Our target is a DUF1882 domain-containing protein from Sulfurimonadaceae.

Target sequence: MDKEARFFERIVRSHYWQKMPEIVEKFPFRNRIFFSKFKRINAPLTHQLIDQHRAGNISIAHSLIDKEGLVPHLVIDYNGNDPKYFYHHAGKVLHALQYDDLITFHSKTPGHIHLYIFVNNLPLQKAYEQGKIIDKELRKKLQRQWALLPDIEKPQEYAIAQLPYRRFFL

Starting minibinder: GIKVDPTHGYVSVPADSEKGREKFLKVLKRKMKERKKKKMTEDEKDEAFYEAAEEAERRLEEEENN

Backbone model:
């Protein structure tokens, strides 16, 4: 199974989130109220839906944490202005930490990328711990222009990311 | 204050800031009415969402300084 096919088989598929024209979710977490245009759809994330998203016909997000608290991937959401430089040097950091099983996609915003790390359904607390280690090592070599996901500052149910688009290659 | 999180597509407001919440929703409602007067792309709708948060924060700061 090629790496892209393996990625889409391992993400949370039991439900998905669809972007709506208006705010459809409002949730409190810690000392804040969050507003979101993504609506939870309690139906399978099918290959047909993935294809529609990648074609630009609908906008979908996937949950980063399953209902049992397991994390299939850590994600580096890079939002700087030099994705090739970031990819190259972040790749070296990840290799040194023995994270070699990676897949990278373009984000919706030109120049932004999502770097996914396969972590084999990691318990959420360990996912937070490994994310902190990765973030610390990245900060030693790169200006902070990324977010490490899943983010501890979001409730588990609402820890989402936009579904990826086309593959990123150097 | 009012924060934008483009990574997750969220806007957030301190839970104890009724004024902030009301201001954000008011500005957003106005920008969405302007959408009905012209055709907007999906990207322009997302920008309006984040712009409403930023504008509401600016207005709150102006009221504090006055």
């Amino acid at each position: 199974m090629d790496k892209e096919a393996r990625f889409f088989e391992r993400i949370v598929r039991s439900h998905y989130w669809q972007k709506m024209p208006e705010i459809v979710e409002k949730f409190p977490f810690r000392n804040r109220i969050f507003f979101s245009k993504f609506k939870r759809i309690n139906a399978p994330l099918t290959h047909q839906l993935i294809d529609q998203h990648r074609a630009g016909n609908i906008s979908i997000a996937h949950s980063l944490i399953d209902k049992e608290g397991l994390v299939p991937h850590l994600v580096i959401d890079y939002n700087g202005n030099d994705p090739k430089y970031f990819y190259h040097h972040a790749g070296k950091v990840l290799h040194a930490l023995q994270y070699d099983d990676l897949i990278t996609f373009h984000s919706k915003t030109p120049g932004h990328i999502h770097l996914y790390i396969f972590v084999n359904n990691l318990p959420l607390q360990k996912a937070y711990e490994q994310g902190k280690i990765i973030d610390k090592e990245l900060r030693k070599k790169l200006q902070r222009q990324w977010a490490l996901l899943p983010d501890i500052e979001k409730p588990q149910e609402y820890a989402i990311a936009q579904l990826p688009y086309r593959r990123f290659f150097l | 204050g009012i924060k934008v999180d483009p990574t997750h597509g969220y806007v957030s407001v301190p839970a104890d800031s009724e004024k902030g919440r009301e201001k954000f929703l008011k500005v957003l409602k106005r920008k969405m009415k302007e959408r009905k007067k012209k055709k907007m792309t999906e990207d322009e709708k997302d920008e309006a969402f984040y712009e409403a948060a930023e504008e509401a924060e600016r207005r709150l700061e102006e009221e504090e300084n006055n």

All the structures and effects we discuss are predictions from a structural model, plausible but untested by experiment.

We begin with F24W, in the binder's first helix, where F24 rests against target I23 and F35. Predicted binding is greatly reduced relative to the starting design, our reference. The model cannot place this variant reliably, perhaps because tryptophan is too bulky here.

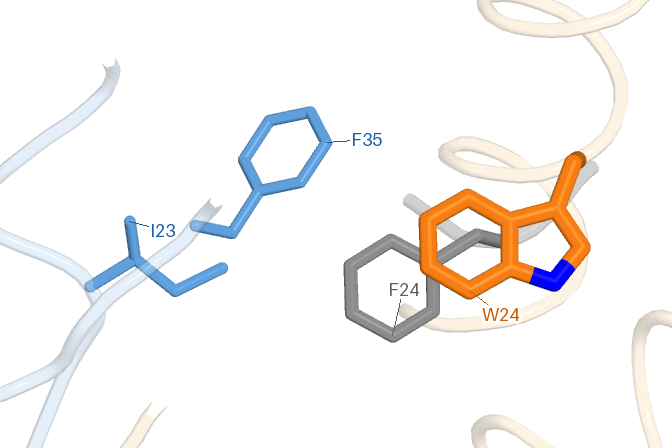
F24W laid onto the reference pose near target I23 and F35, with the old side chain gray, the new one orange and target residues blue. These views use one predicted model apiece and draw its polar contacts as dashes; a bond that most other predictions lack is treated as absent in the text.

K45F changes a lysine in the second helix that only grazes target K37. Predicted binding is improved, and this becomes the reference. The ring lies against target P21, E22 and K37, probably burying surface that lysine left open. Nearby, binder E42 gains contacts with target K19 and S59.

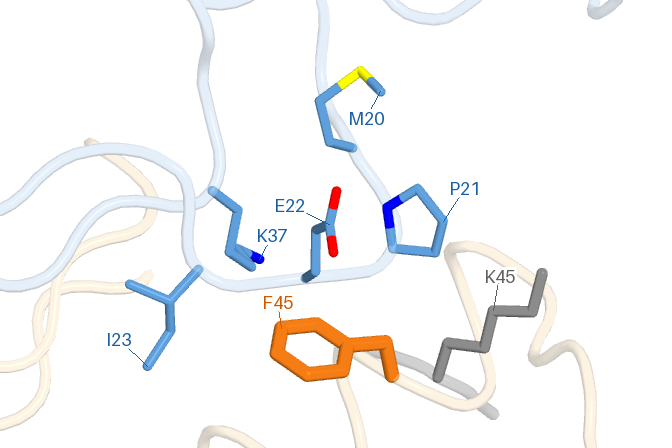
K45F beside target P21, E22 and K37.

Next come two loop changes, K3R and G9V. K3 lies along target R32, while G9 skims target F35 through F38. Together they leave predicted binding sharply reduced. R3 keeps the lysine's contact and V9 reaches target S36, F38 and I160, but binder E42 loses its partners. This variant alone cannot tell us which change is responsible.

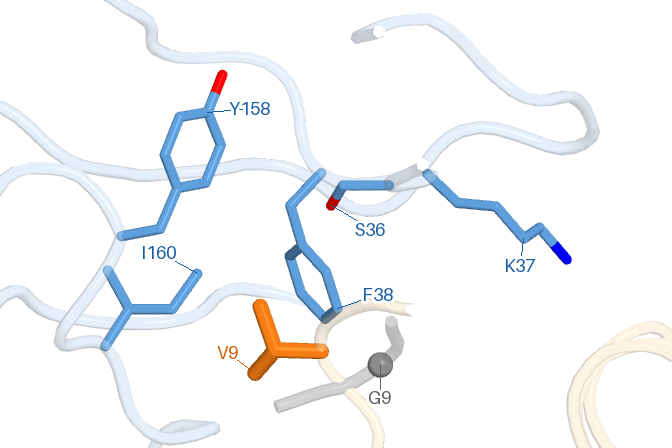
G9V among target S36, F38 and I160.

P14A alters a proline in the binder's strand that makes only glancing contact with target N31 and R32. Predicted binding is strongly reduced. The pose shifts: A14 meets target F34, and binder G1 and K3 let go of R32. Proline's rigidity may help keep the strand aligned.

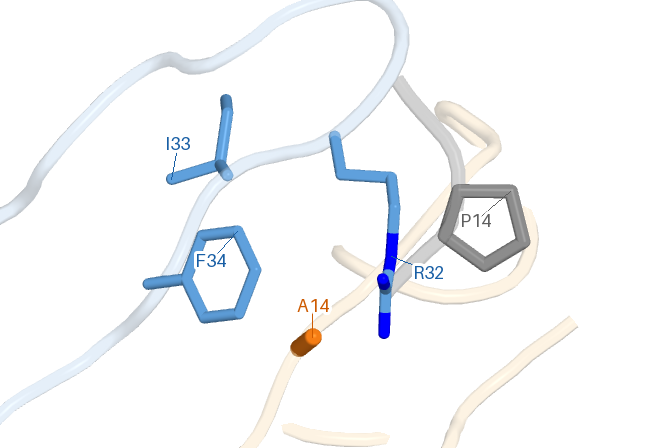
P14A near target R32, I33 and F34, with the old binder laid onto the new pose.

Now consider Y10G. This strand tyrosine touches target F27, F34, S36 and K154 and hydrogen-bonds to the backbone of Y158. We see predicted binding greatly reduced. Glycine keeps almost none of this, and although binder D5 and H8 pick up contacts with Y158, they apparently cannot replace the ring.

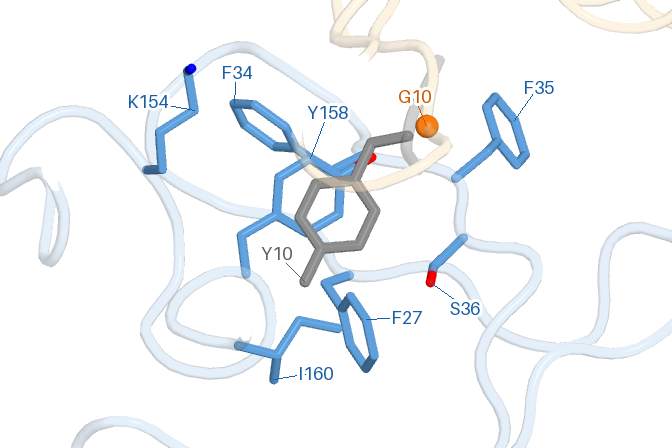
Y10G amid target F27, F34, S36, K154 and Y158.

Another variant pairs S12A with E42L. S12 touches target R32 and F34 and hydrogen-bonds to R32; E42 touches target K19 and hydrogen-bonds to S59. Predicted binding is essentially unchanged, so we keep the reference. Those hydrogen bonds disappear, but A12 keeps both neighbors and L42 spreads over target K19, M20 and P21. Gains and losses may cancel.

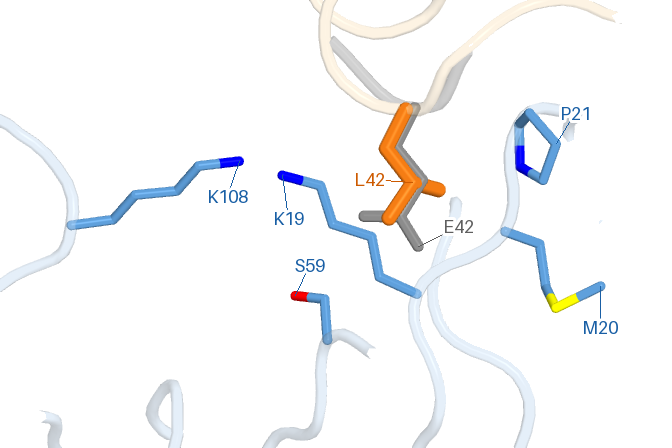
E42L near target K19, M20, P21 and S59.

In the second helix, F49L replaces a ring that contacts target I23, F35 and K37. Here predicted binding is reduced. Leucine scarcely reaches I23 and K37 and loses F35, suggesting that it underfills the space.

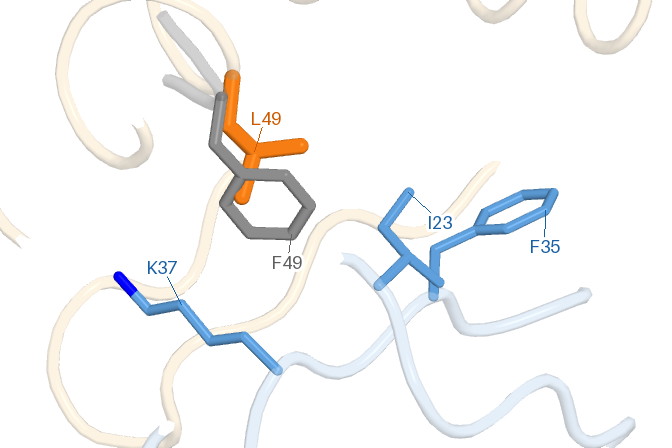
F49L facing target I23, F35 and K37.

S12R returns to the serine that sits against target F34 and hydrogen-bonds to R32. The result is much reduced predicted binding. The arginine still touches F34, but brings positive charge close to R32, and binder G1 and K3 lose their hold on that residue. Repulsion and crowding are both plausible causes.

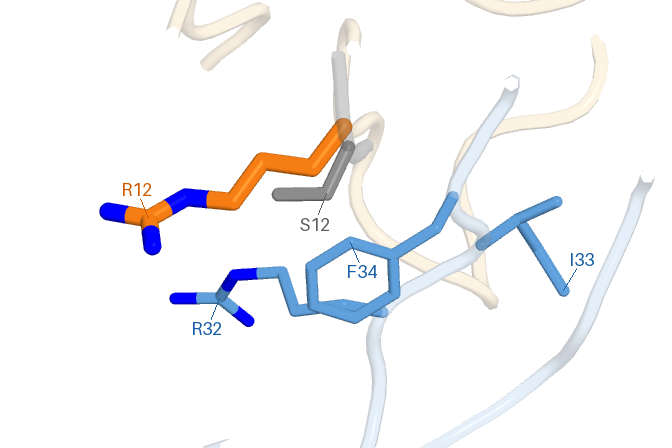
S12R beside target R32, I33 and F34.

With H8R, we change a loop histidine that leans on target K154. Predicted binding is reduced. R8 forms a salt bridge with target D151, but sits near the like charge of K154, whose salt bridge with binder D5 is lost. The new ion pair seems a poor trade.

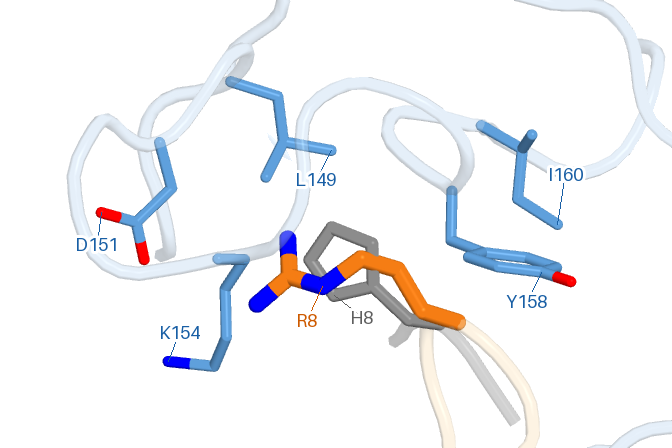
H8R near target D151 and K154.

E42F and F45W come together in the second helix, where E42 contacts target K19 and S59, and F45 covers target P21, E22 and K37. For this pair, predicted binding is reduced. F42 meets target M20 and P21 instead, while W45 adds I23 and a hydrogen bond to the M20 backbone. The large rings may crowd the helix, though we cannot separate their effects.

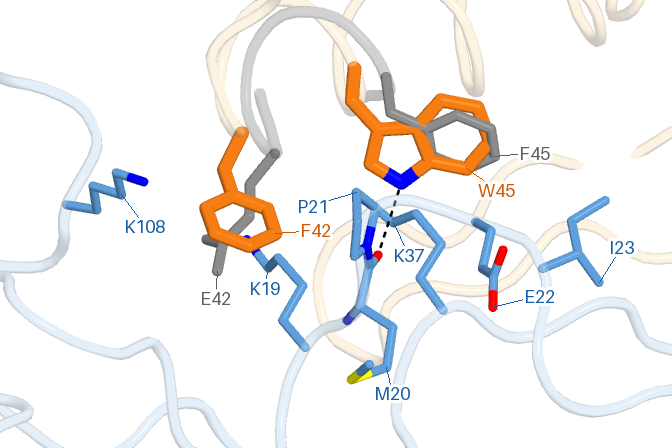
E42F and F45W along target K19 through I23 and K37.

Now we take K3R alone, at the lysine lying along target R32. Predicted binding is improved, giving us a new reference. Arginine makes the same contact, still beside a like charge, and binder Y10 gains target I160; the contacts offer no clear explanation. The result does point to G9V as the likely problem in the earlier pair.

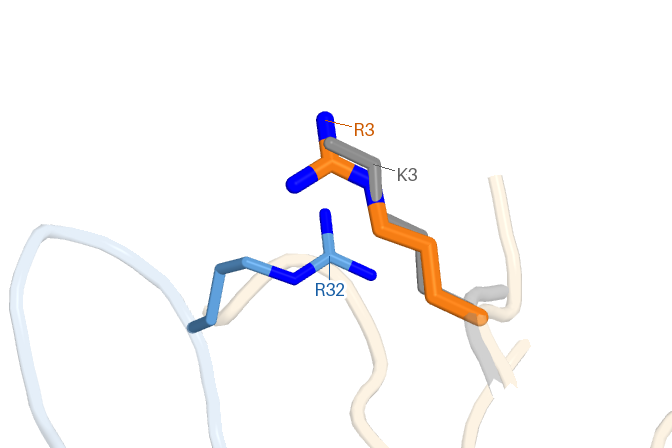
K3R alongside target R32.

F45Y adds a hydroxyl to the ring resting on target P21, E22 and K37. Predicted binding comes out heavily reduced. Tyrosine keeps those contacts and hydrogen-bonds to the backbone of target I23, yet binder Y10 loses target F27 and I160. Accommodating the hydroxyl may disturb the fit elsewhere.

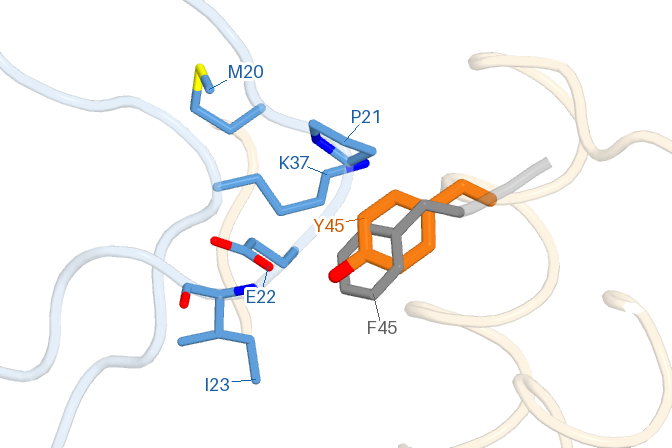
F45Y near target P21, E22, I23 and K37.

We then combine V11L and F49M. The V11 backbone pairs with that of target F35, and F49 touches target I23, F35 and K37. Predicted binding is greatly reduced, and no dependable complex emerges. Losing either the strand-favoring valine or the aromatic ring could be the cause.

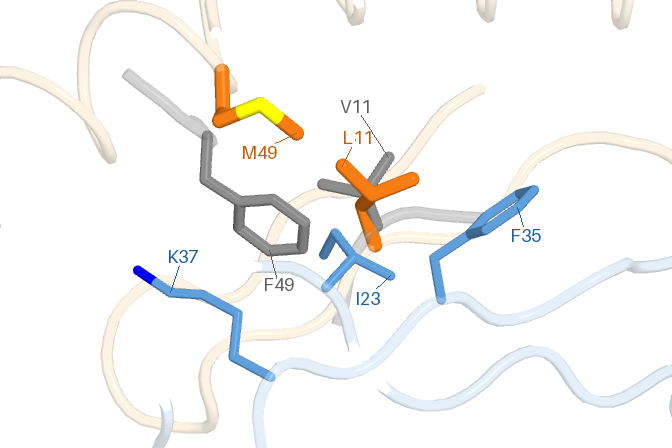
V11L and F49M with target I23, F35 and K37.

Further along the strand is V13D. V13 pairs its backbone with target I33 and sets its side chain against F35. Predicted binding is drastically reduced, and the model settles on no trustworthy arrangement. Aspartate is a poor strand former, and burying its charge against a phenylalanine is probably costly.

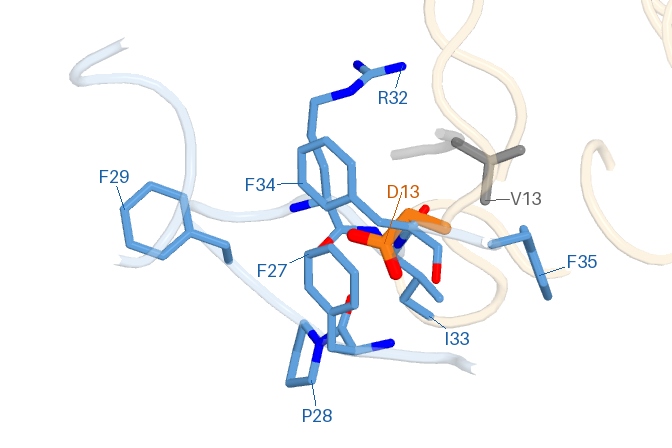
V13D laid onto the reference pose near target I33, F34 and F35.

F49Y revisits the ring that meets target I23, F35 and K37. This leaves predicted binding strongly reduced. Tyrosine keeps I23 and K37, but trades packing against F35 for a hydrogen bond to its backbone. Taken with the leucine result, this suggests a site closely matched to phenylalanine.

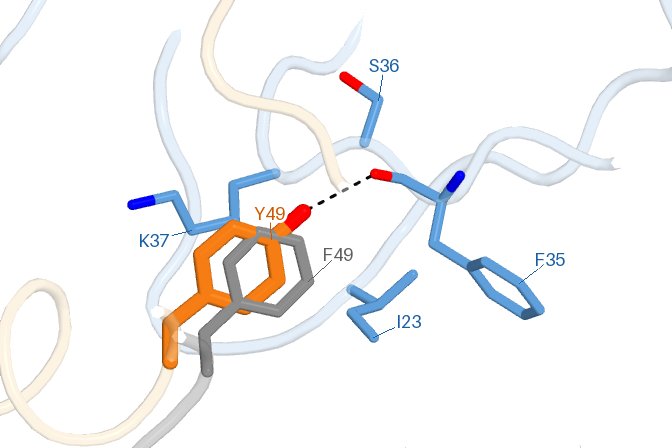
F49Y against target I23, F35 and K37.

Now we pair G9A with K37V, both in binder loops. G9 only brushes target F35 through F38, and the binder's K37 has no lasting target contact. Predicted binding is improved, and both changes enter the reference. A9 nestles against target F38 and I160, while binder P6 and T7 gain target A147 and Q162, respectively. V37 still makes no steady contact. A methyl group may fit where valine was too large, but neither change is tested alone.

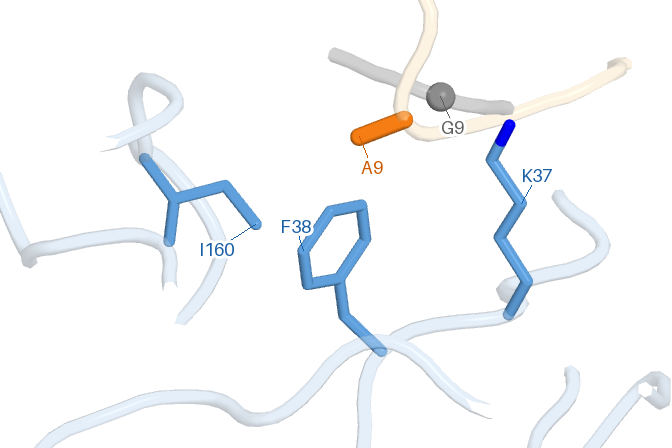
G9A beside target K37, F38 and I160.

The best design thus carries K3R, G9A, K37V and K45F. Its predicted binding is greatly improved over the start, and the model is confident in its interface.

Final sequence: GIRVDPTHAYVSVPADSEKGREKFLKVLKRKMKERKVKKMTEDEFDEAFYEAAEEAERRLEEEENN

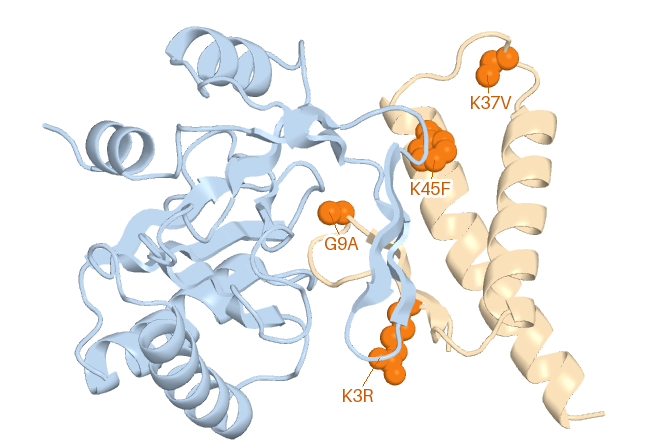
The final complex, with the target pale blue, the binder pale orange and the changed side chains as orange spheres.

So what does this target want? The predictions favor a binder strand that pairs with target I33 and F35 through V11 and V13. Along it, they favor tyrosine at 10 to reach target F27, F34 and Y158, a small residue at 12, a nonpolar one at 13 and proline at 14. Before the strand, arginine is preferred at 3, and alanine appears to suit position 9, against target F38 and I160.

On the binder's helices, the predictions favor phenylalanine at 24 and 49, around target I23 and F35, and at 45, over target P21 and E22. Binder D5, D43 and D46 keep salt bridges to target lysines, though none is varied here.

The predictions argue against arginine at 8 or 12, where it meets the target's positive charges, and against aspartate at 13, tryptophan at 24, leucine at 49 and probably valine at 9. They also disfavor tyrosine at 45 or 49, where an added hydrogen bond seems worth less than a snug nonpolar fit.